Interviewer: What is the target, and where does the antibody meet it?

Designer: It is dodecin, a bacterial flavin-binding protein. The antibody Fv sits against its strands, a helix and the adjoining loops. All structures and binding outcomes here are computer predictions, not measurements.

Interviewer: The target sequence is: MPTYTVTIVNEHFTQSGEQESSDNIEAWKSAISSAIAIGADQVSHGSPFFGAEVIVTQGKQQLGRYVVSVGATSLKD

The starting Fv is: VH: EVQLVQSGAEVKKPGASVKVSCKASGYTFTGYNMHWVRQAPGQGLEWIGYIDPEKGIMTYRRKFQGRVTMTADTSTSTVYMELSSLRSEDTAVYYCARALRARASRSAFDYWGQGTLVTVSS VL: DVQVTQSPSSLSASVGDRVTITCRSSQSLLDGDGKNLLSWYLHKPGKAPQLLIYEASTRASGVPDRFSGSGSGTDFTLTISSLQPEDFATYYCQQVQTIAPTFGQGTKVEIK

Co-folded model of the target and the binder:
Amino acid sequence: MPTYTVTIVNEHFTQSGEQESSDNIEAWKSAISSAIAIGADQVSHGSPFFGAEVIVTQGKQQLGRYVVSVGATSLKD
Amino acid sequence: EVQLVQSGAEVKKPGASVKVSCKASGYTFTGYNMHWVRQAPGQGLEWIGYIDPEKGIMTYRRKFQGRVTMTADTSTSTVYMELSSLRSEDTAVYYCARALRARASRSAFDYWGQGTLVTVSS
Amino acid sequence: DVQVTQSPSSLSASVGDRVTITCRSSQSLLDGDGKNLLSWYLHKPGKAPQLLIYEASTRASGVPDRFSGSGSGTDFTLTISSLQPEDFATYYCQQVQTIAPTFGQGTKVEIK
């Protein structure tokens, strides 16, 4: 299976790792899911918002970029 | 008994690179994230990043992006931290530190290496 | 980044004194499981830092009972009930709520 590098980055941190995926579509699905999981963890633990850029690379070639955002805001009744 | 043993002190010139090793023993190496923290003279503790040695996932504080690389060698239970483009303000004692809880991304650090002094002389 | 600020920056004390150090976070450190993700460390020059307290109030293994932590949300306290000669050191709080944890600036406890 092809190897992809996933980078998740915002103003506070950069995280990268390799993953094997069957094709570019599955690589993007997995990368976006990872960023959403990070955002859910951050927002559920004190931040009202999480935002990060997701970059998928194969070898030296950047295949594209996503922005992932997760938010939770209290509403008054 | 958990032990983290670091490589010896280094003296470097500005613009060079340094690679510090941290050899772990006494626990399942791949079960715990390994963090790096430094302390410059007269300063407090500063977190640099961590590596997940099982998954090979590296997380760095943004200010070190592009200058720091962390790697793990599971066959020797050793983590490495390389810092490039050294400046005088990188003079510090560098520590490796193990996450307290297995498989945890948000954890205190319970075991620390003895520290490695890196001196960058102008 | 989440900032954690300690008070005081330094203090002088005698053996047997009760010492209190505070740490204030720029945001709540209470997680979804009801845990406060704040740690305390002791650090002496030439030695590795030592974990004292994690999750705001849980004493790490081997840490004497004279060390205690309290607080919730944004305000936390480390208390040393009866200062011993080996306790003269610099103390750091640390938030571990976010992916990039941060340390307080340190509190130096010196012999009077």

How do they fit together?

Designer: Antibody residues carry a VH or VL label and are numbered sequentially along each chain; unlabelled residues are dodecin's. VH Met58, VH Tyr60 and VH Arg62 form backbone hydrogen bonds with Ser16, Thr14 and His12. CDR-H3, CDR-L1 and CDR-L3 gather around the helix near His45.

Interviewer: What happens in the trial of VH T59S with VL G32S?

Designer: VH Thr59 packs against Phe13 and Gln15 and hydrogen-bonds to the latter; the VL Gly32 backbone bonds to His45. The pair is expected to reduce affinity. VH Ser59 keeps only the Gln15 packing, and VL Ser32 grazes Ser44 and His45. Either site's losses could be responsible.

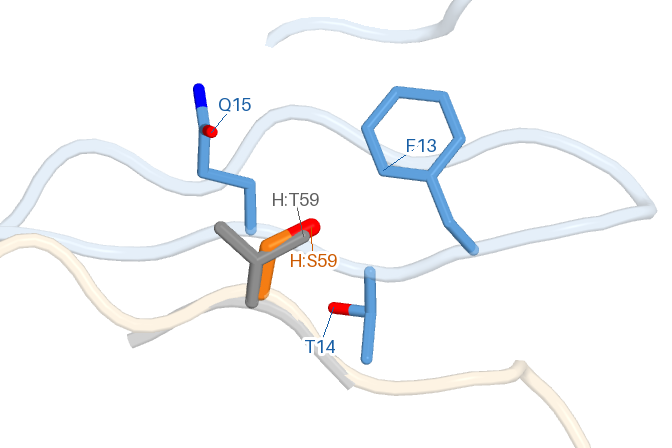
VH T59S beside Phe13, Thr14 and Gln15, with the old side chain gray, the new one orange and target residues blue. Only one of the repeated predictions is pictured each time, with dashes for its possible hydrogen bonds; only those that persist from model to model count as bonds in the text.

Interviewer: And VH G56N with VH T59H?

Designer: VH Gly56 skims Ser16 and Gly17, while VH Thr59 engages Phe13 and Gln15. A large reduction in affinity is expected. No reliable bound arrangement emerges, so contacts cannot explain it.

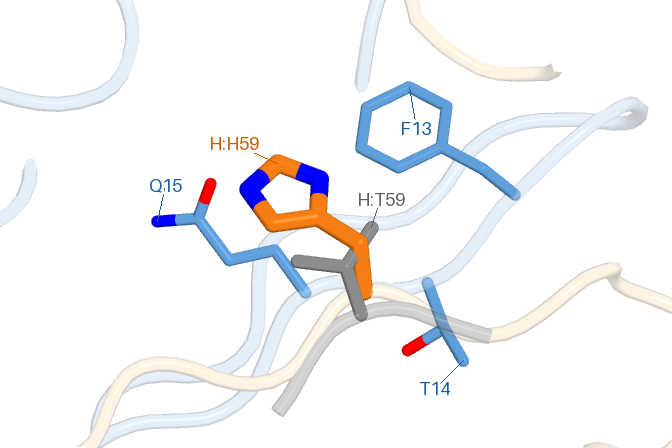
VH T59H beside target Phe13, Thr14 and Gln15.

Interviewer: What about VL L30W with VL T98S?

Designer: VL Leu30 only brushes His45, as VL Thr98 does Gln42. Expected affinity is essentially unchanged, and neither substitution is kept. Both new residues stay peripheral, which may explain the tolerance, although VL Ile99 loses Ile38.

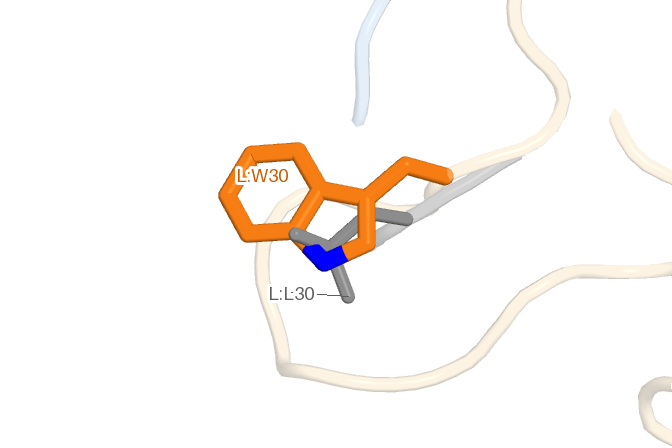
VL L30W, with no target residue near enough to draw.

Interviewer: How does VH R106Y with VL G32Q fare?

Designer: VH Arg106, in CDR-H3, forms a salt bridge with Asp41 and both packs against and hydrogen-bonds to His45. VL Gly32, in CDR-L1, also bonds to His45. These substitutions are expected to enhance affinity, and both enter the parent sequence, on which trials build.

VH Tyr106 lies against Asp41 and His45 and hydrogen-bonds to Gln42. VL Gln32 rests on Ser44 with a backbone-to-backbone bond, and VL Leu37 now reaches His45. A broad ring with a polar tip may suit this helix better than a flexible charged chain, though the two substitutions share the result.

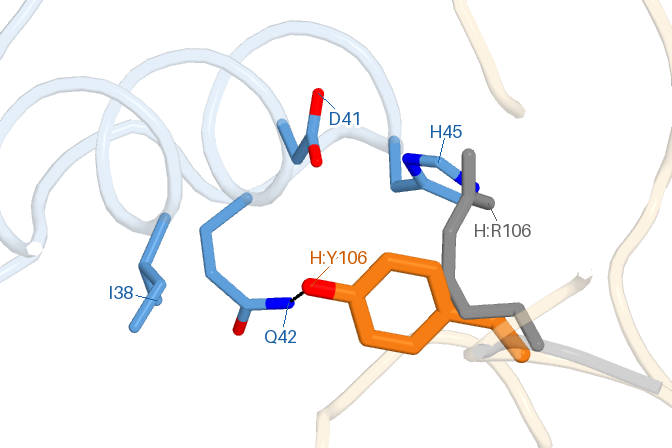
VH R106Y among target Ile38, Asp41, Gln42 and His45.

Interviewer: What of VH Y106N with VL I99L?

Designer: VH Tyr106 spans Asp41, Gln42 and His45, and VL Ile99, in CDR-L3, nestles among Phe13, Ile38 and Gln42. The change is expected to reduce affinity. VH Asn106 retains Gln42 and His45 but loses Asp41. VL Leu99 gains a backbone bond to Gln42 but loses Ile38. A smaller side chain at one site and different branching at the other probably cover the helix less well.

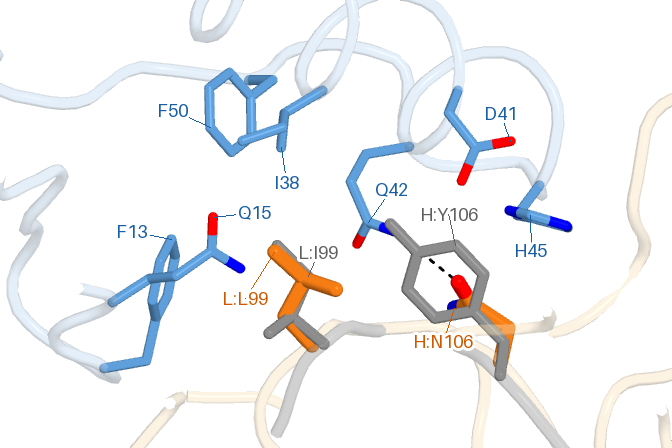
VL I99L and VH Y106N near target Phe13, Ile38, Asp41, Gln42 and His45.

Interviewer: And VH I57Q with VL Q97L?

Designer: VH Ile57 leans on Gln15; VL Gln97 packs against His45 and hydrogen-bonds to its backbone. Reduced affinity is expected. VH Gln57 adds contact with Gly17, but VL Leu97, lacking an amide, keeps only the packing. VH Tyr106 also loses Gln42 and His45, so disruption at the helix may outweigh the added strand contact.

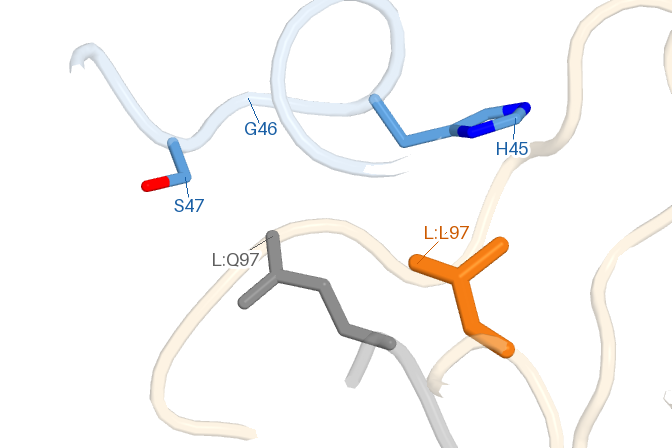
VL Q97L beside target His45, Gly46 and Ser47.

Interviewer: What does VH Y106Q with VL I99E do?

Designer: It replaces the ring over Asp41 and His45 and the hydrocarbon against Phe13, Ile38 and Gln42. That is expected to reduce affinity sharply. VH Gln106 makes only a hydrogen bond to Asp41. VL Glu99 keeps Phe13 and bonds to Gln15, but leaves the helix. Lost packing and a charge beside hydrophobic residues are both plausible costs.

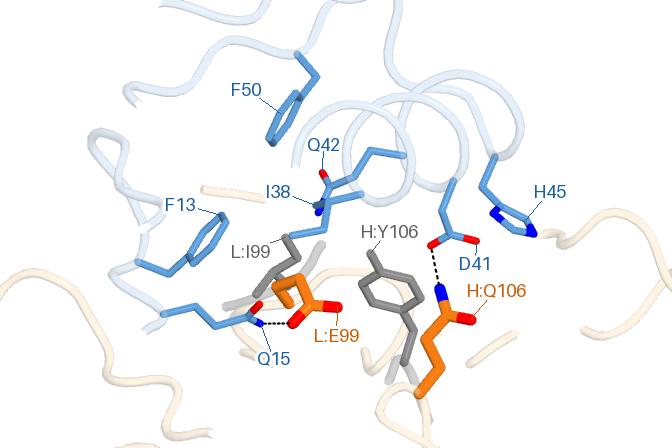
VL I99E and VH Y106Q near target Phe13, Gln15, Ile38, Asp41 and His45.

Interviewer: How about VH T59L with VH Y106M?

Designer: VH Thr59 holds Phe13 and Gln15, and VH Tyr106 holds Asp41, Gln42 and His45. Expected affinity is greatly reduced, and the model cannot place the Fv with confidence. Both substitutions remove a hydrogen-bonding hydroxyl, but that explanation is conjecture.

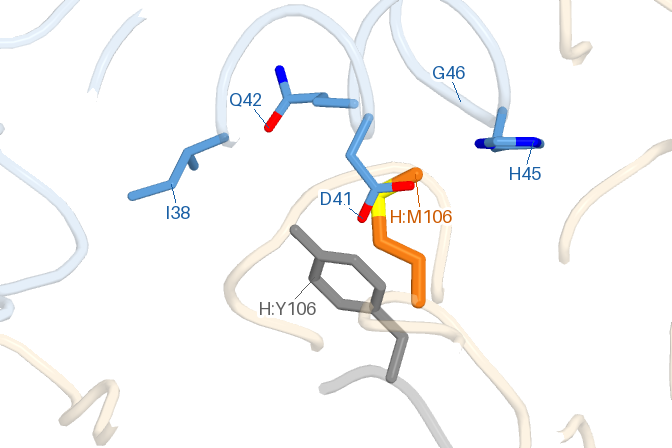
VH Y106M near target Asp41, Gln42 and His45.

Interviewer: And VH I57Q paired with VL I99S?

Designer: VH Ile57 touches Gln15, while VL Ile99 bridges Phe13 and the helix. This trial is expected to reduce affinity severely. There is no dependable structure to inspect, though serine is plausibly too small and polar for the space by Phe13 and Ile38.

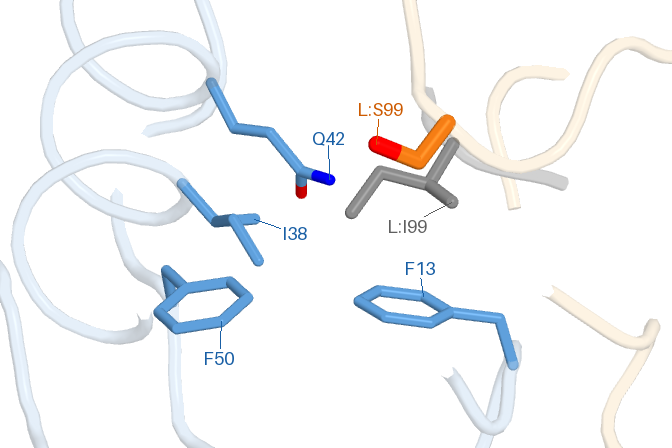
VL I99S among target Phe13, Ile38, Gln42 and Phe50.

Interviewer: What comes of VL Q97W with VL I99L?

Designer: VL Gln97 bonds to His45, and VL Ile99 contacts Phe13, Ile38 and Gln42. Together the substitutions are expected to reduce affinity. VL Trp97 covers His45 and Gly46, with backbone bonds to Gln42 and His45, while VL Leu99 loses Gln42. VL Leu37 leaves His45 and VL Gln32 loses its Ser44 bond, suggesting that the reshaped CDR-L3 unsettles CDR-L1.

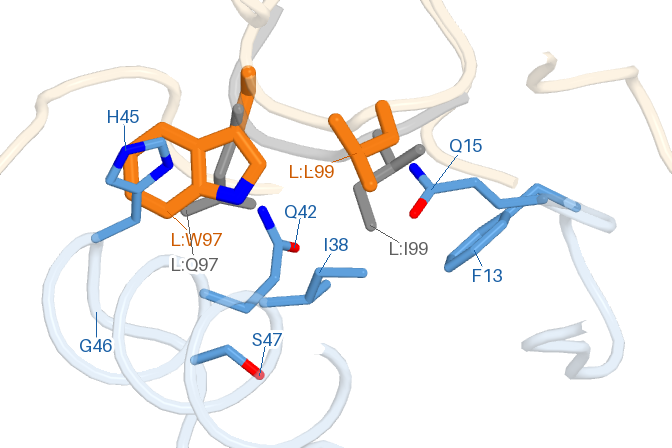
VL Q97W and VL I99L near target Phe13, Ile38, Gln42, His45 and Gly46.

Interviewer: And VL L37G with VL I99F?

Designer: VL Leu37 rests on His45; VL Ile99 meets Phe13, Ile38 and Gln42. A steep reduction in affinity is expected. VL Gly37 has no stable contact, VL Phe99 keeps just Phe13 and Ile38, and VH Tyr106 loses its Asp41 packing. Removing one side chain while enlarging another may distort the fit around the helix.

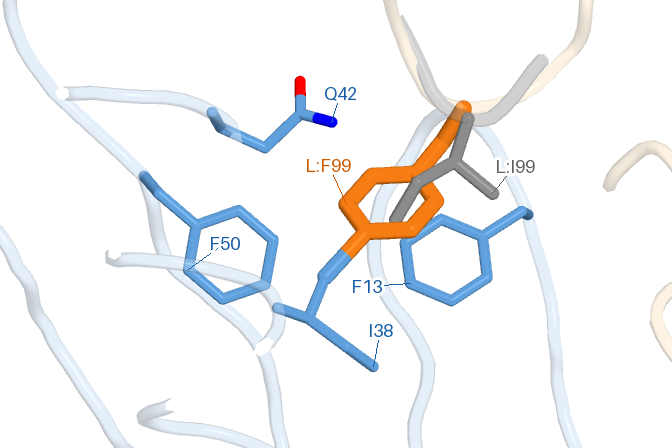
VL I99F among target Phe13, Ile38, Gln42 and Phe50.

Interviewer: What about VH Y50N with VH I57H?

Designer: Both sit in CDR-H2, where VH Tyr50 grazes Gln15 and VH Ile57 packs against it. The pair is expected to reduce affinity substantially. VH Asn50 makes no lasting contact, and VH His57 merely skims Ser16 and Gly17. Uncovering Gln15 probably matters, and the tyrosine may also support the loop.

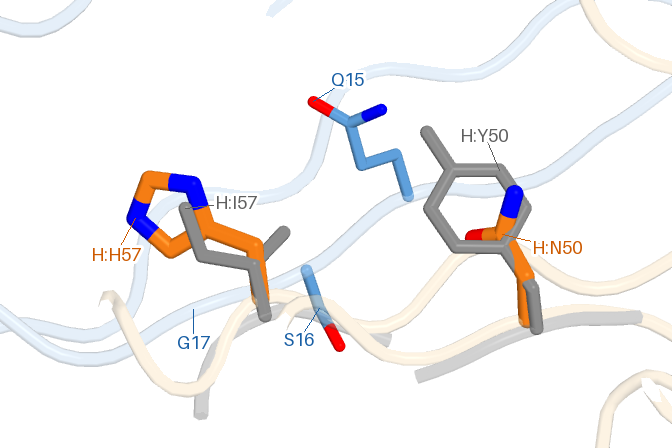
VH I57H and VH Y50N beside target Gln15, Ser16 and Gly17.

Interviewer: How about VH M58L with VL Q32W?

Designer: VH Met58 pairs its backbone with Ser16; VL Gln32 does likewise with Ser44 and packs against it. Enhanced affinity is expected, and both join the parent sequence. The backbone bonds persist, and VL Trp32 extends onto Val43, while Gln42 packing passes from VL Ile99 to VL Thr98. An indole ring covering hydrophobic valine is an attractive explanation, but a contribution from VH Leu58 cannot be excluded.

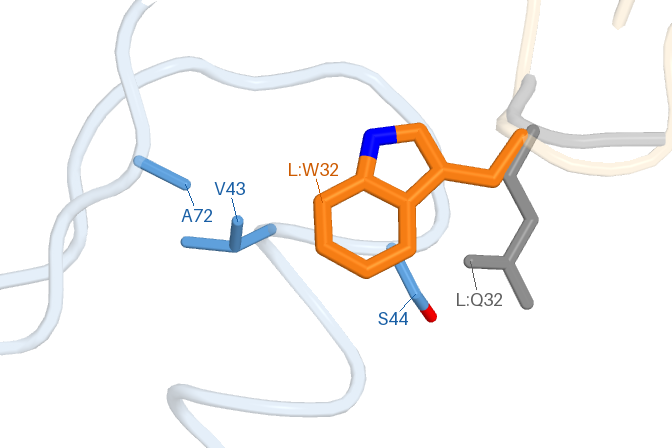
VL Q32W beside target Val43, Ser44 and Ala72.

Interviewer: What does VH Y106R with VL L29S do?

Designer: In this parent sequence, VH Tyr106 lies on Asp41 and His45, and VL Leu29 brushes His45. The change is expected to reduce affinity strongly. VH Arg106 recovers the Asp41 salt bridge, but VL Ser29 loses touch with dodecin, VL Trp32 leaves Val43, and VL Gln27 loses a hydrogen bond to Ser47. The charge pair apparently cannot offset a disturbed CDR-L1.

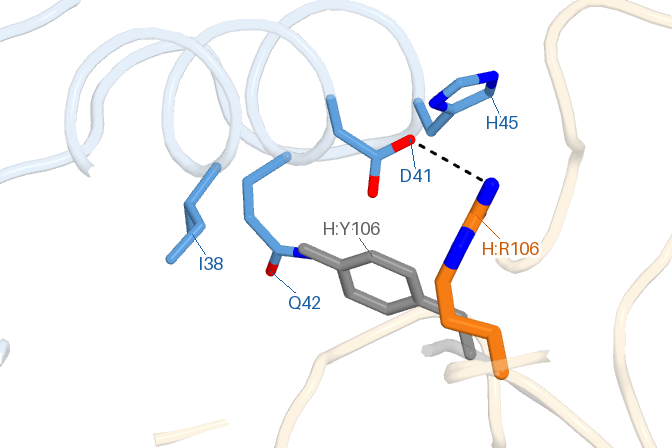
VH Y106R among target Ile38, Asp41, Gln42 and His45.

Interviewer: And VL L29D with VL T98S?

Designer: VL Leu29 is at the fringe of His45, and VL Thr98 presses on Gln42. This trial is expected to reduce affinity. VL Asp29 has no persistent contact, and VL Ser98 hardly reaches Gln42. VL Ile99 regains Ile38 and Gln42, but VL Trp32 loses Val43 and VH Thr59 loses Phe13, perhaps a net loss of packing.

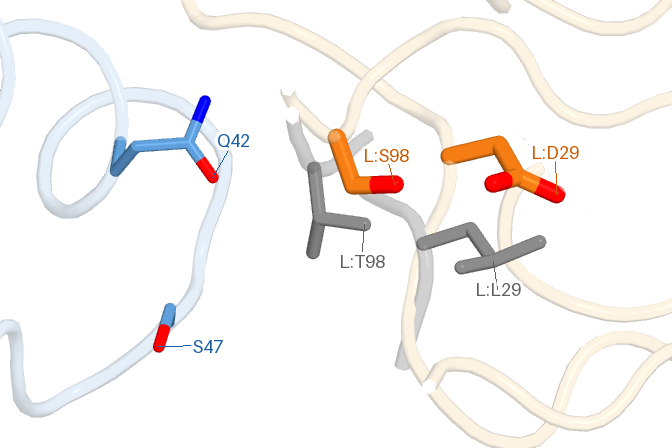
VL T98S and VL L29D near target Gln42 and Ser47.

Interviewer: What of VH Y50H with VH I57K?

Designer: VH Tyr50 meets Gln15 lightly, VH Ile57 more fully. Replacing them is expected to reduce affinity. VH His50 loses its contact, and VH Thr59 slips off Phe13. VH Lys57 still packs against Gln15, possibly through its long hydrocarbon stem, which may make this milder than the earlier trial at these positions.

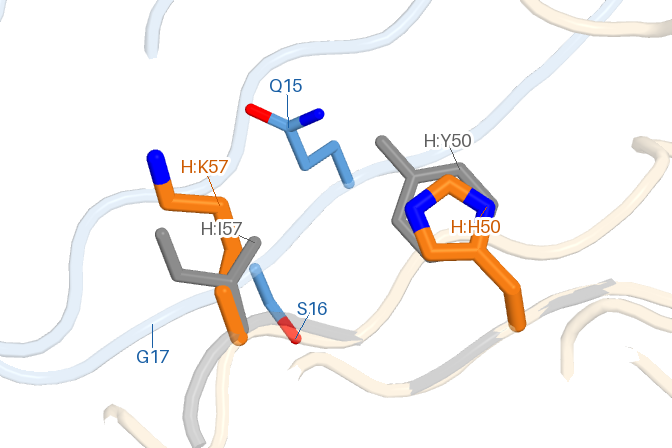
VH I57K and VH Y50H beside target Gln15, Ser16 and Gly17.

Interviewer: How does VH Y106H with VL T98Y fare?

Designer: VH Tyr106 covers Asp41 and His45, and VL Thr98 covers Gln42. A major reduction in affinity is expected. VH His106 packs against and bonds to Asp41 but gives up His45. VL Tyr98 shifts to Ser47, and VL Trp32 loses Val43. Thinner coverage of the helix is the likely cost.

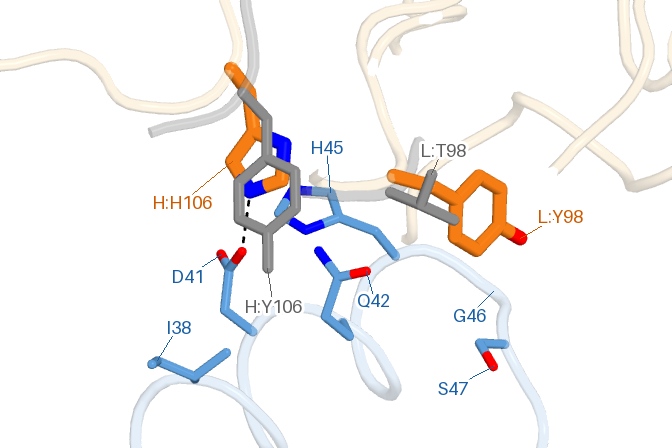
VH Y106H and VL T98Y near target Asp41, Gln42, His45 and Ser47.

Interviewer: And VH G56T with VL L29Q?

Designer: VH Gly56 just reaches Ser16, as VL Leu29 does His45. Affinity is expected to stay about level, so the parent sequence stands. VH Thr56 skims Ser16 and Gly17, and VL Gln29 still grazes His45. Gln42 packing returns from VL Thr98 to VL Ile99, seemingly an even exchange.

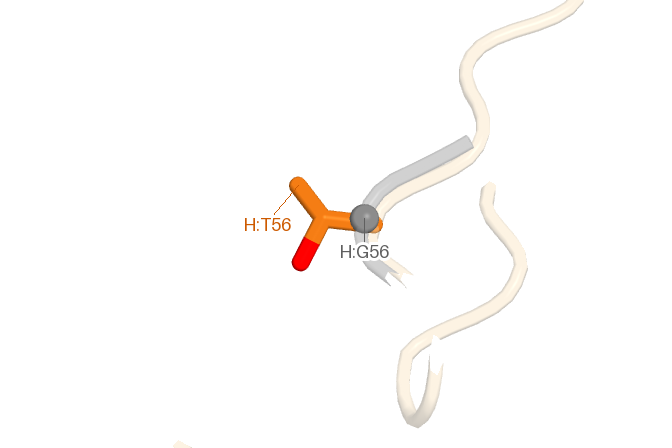
VH G56T, with no target residue near enough to draw.

Interviewer: Which design comes out best overall?

Designer: The one carrying VH M58L, VH R106Y and VL G32W, reached by way of glutamine. Its interface is confidently modelled, and the substitutions together are expected to enhance affinity greatly over the start. Its sequence is: VH: EVQLVQSGAEVKKPGASVKVSCKASGYTFTGYNMHWVRQAPGQGLEWIGYIDPEKGILTYRRKFQGRVTMTADTSTSTVYMELSSLRSEDTAVYYCARALRARASYSAFDYWGQGTLVTVSS VL: DVQVTQSPSSLSASVGDRVTITCRSSQSLLDWDGKNLLSWYLHKPGKAPQLLIYEASTRASGVPDRFSGSGSGTDFTLTISSLQPEDFATYYCQQVQTIAPTFGQGTKVEIK

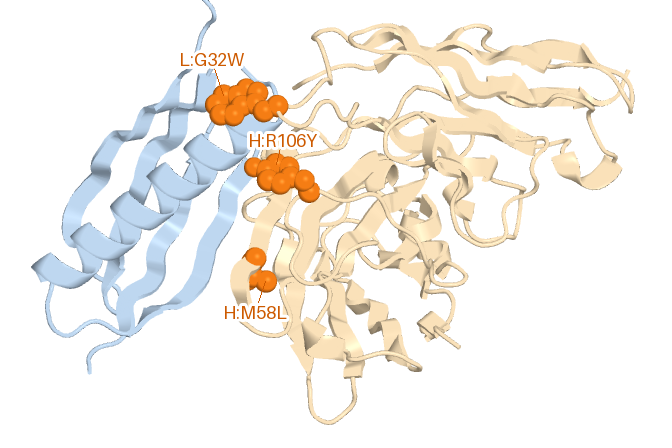
The final complex, with dodecin pale blue, the Fv pale orange and side chains that differ from the start as orange spheres.

Interviewer: So what does this target want from a binder?

Designer: The predictions favor gripping strand and helix together. Along the strand, they favor backbone pairing through VH Leu58, VH Tyr60 and VH Arg62, hydrophobic VH Ile57 against Gln15, and small, branched VH Thr59, which both packs and hydrogen-bonds. Around the helix, they favor large aromatics, with VH Tyr106 over Asp41 and His45 and VL Trp32 over Val43 and Ser44. The amide of VL Gln97 and aliphatic VL Leu37 engage His45, VL Thr98 meets Gln42, and hydrophobic VL Ile99 covers Phe13.

They disfavor polar or charged replacements for VL Ile99, and even leucine or phenylalanine appears there only in pairs with lower predicted affinity. The same holds for every replacement tried for VH Tyr50, VH Ile57, VH Thr59, VH Tyr106 and VL Gln97. Peripheral VL Leu30 looks more permissive. Because all substitutions come in pairs, each single-position preference remains an inference.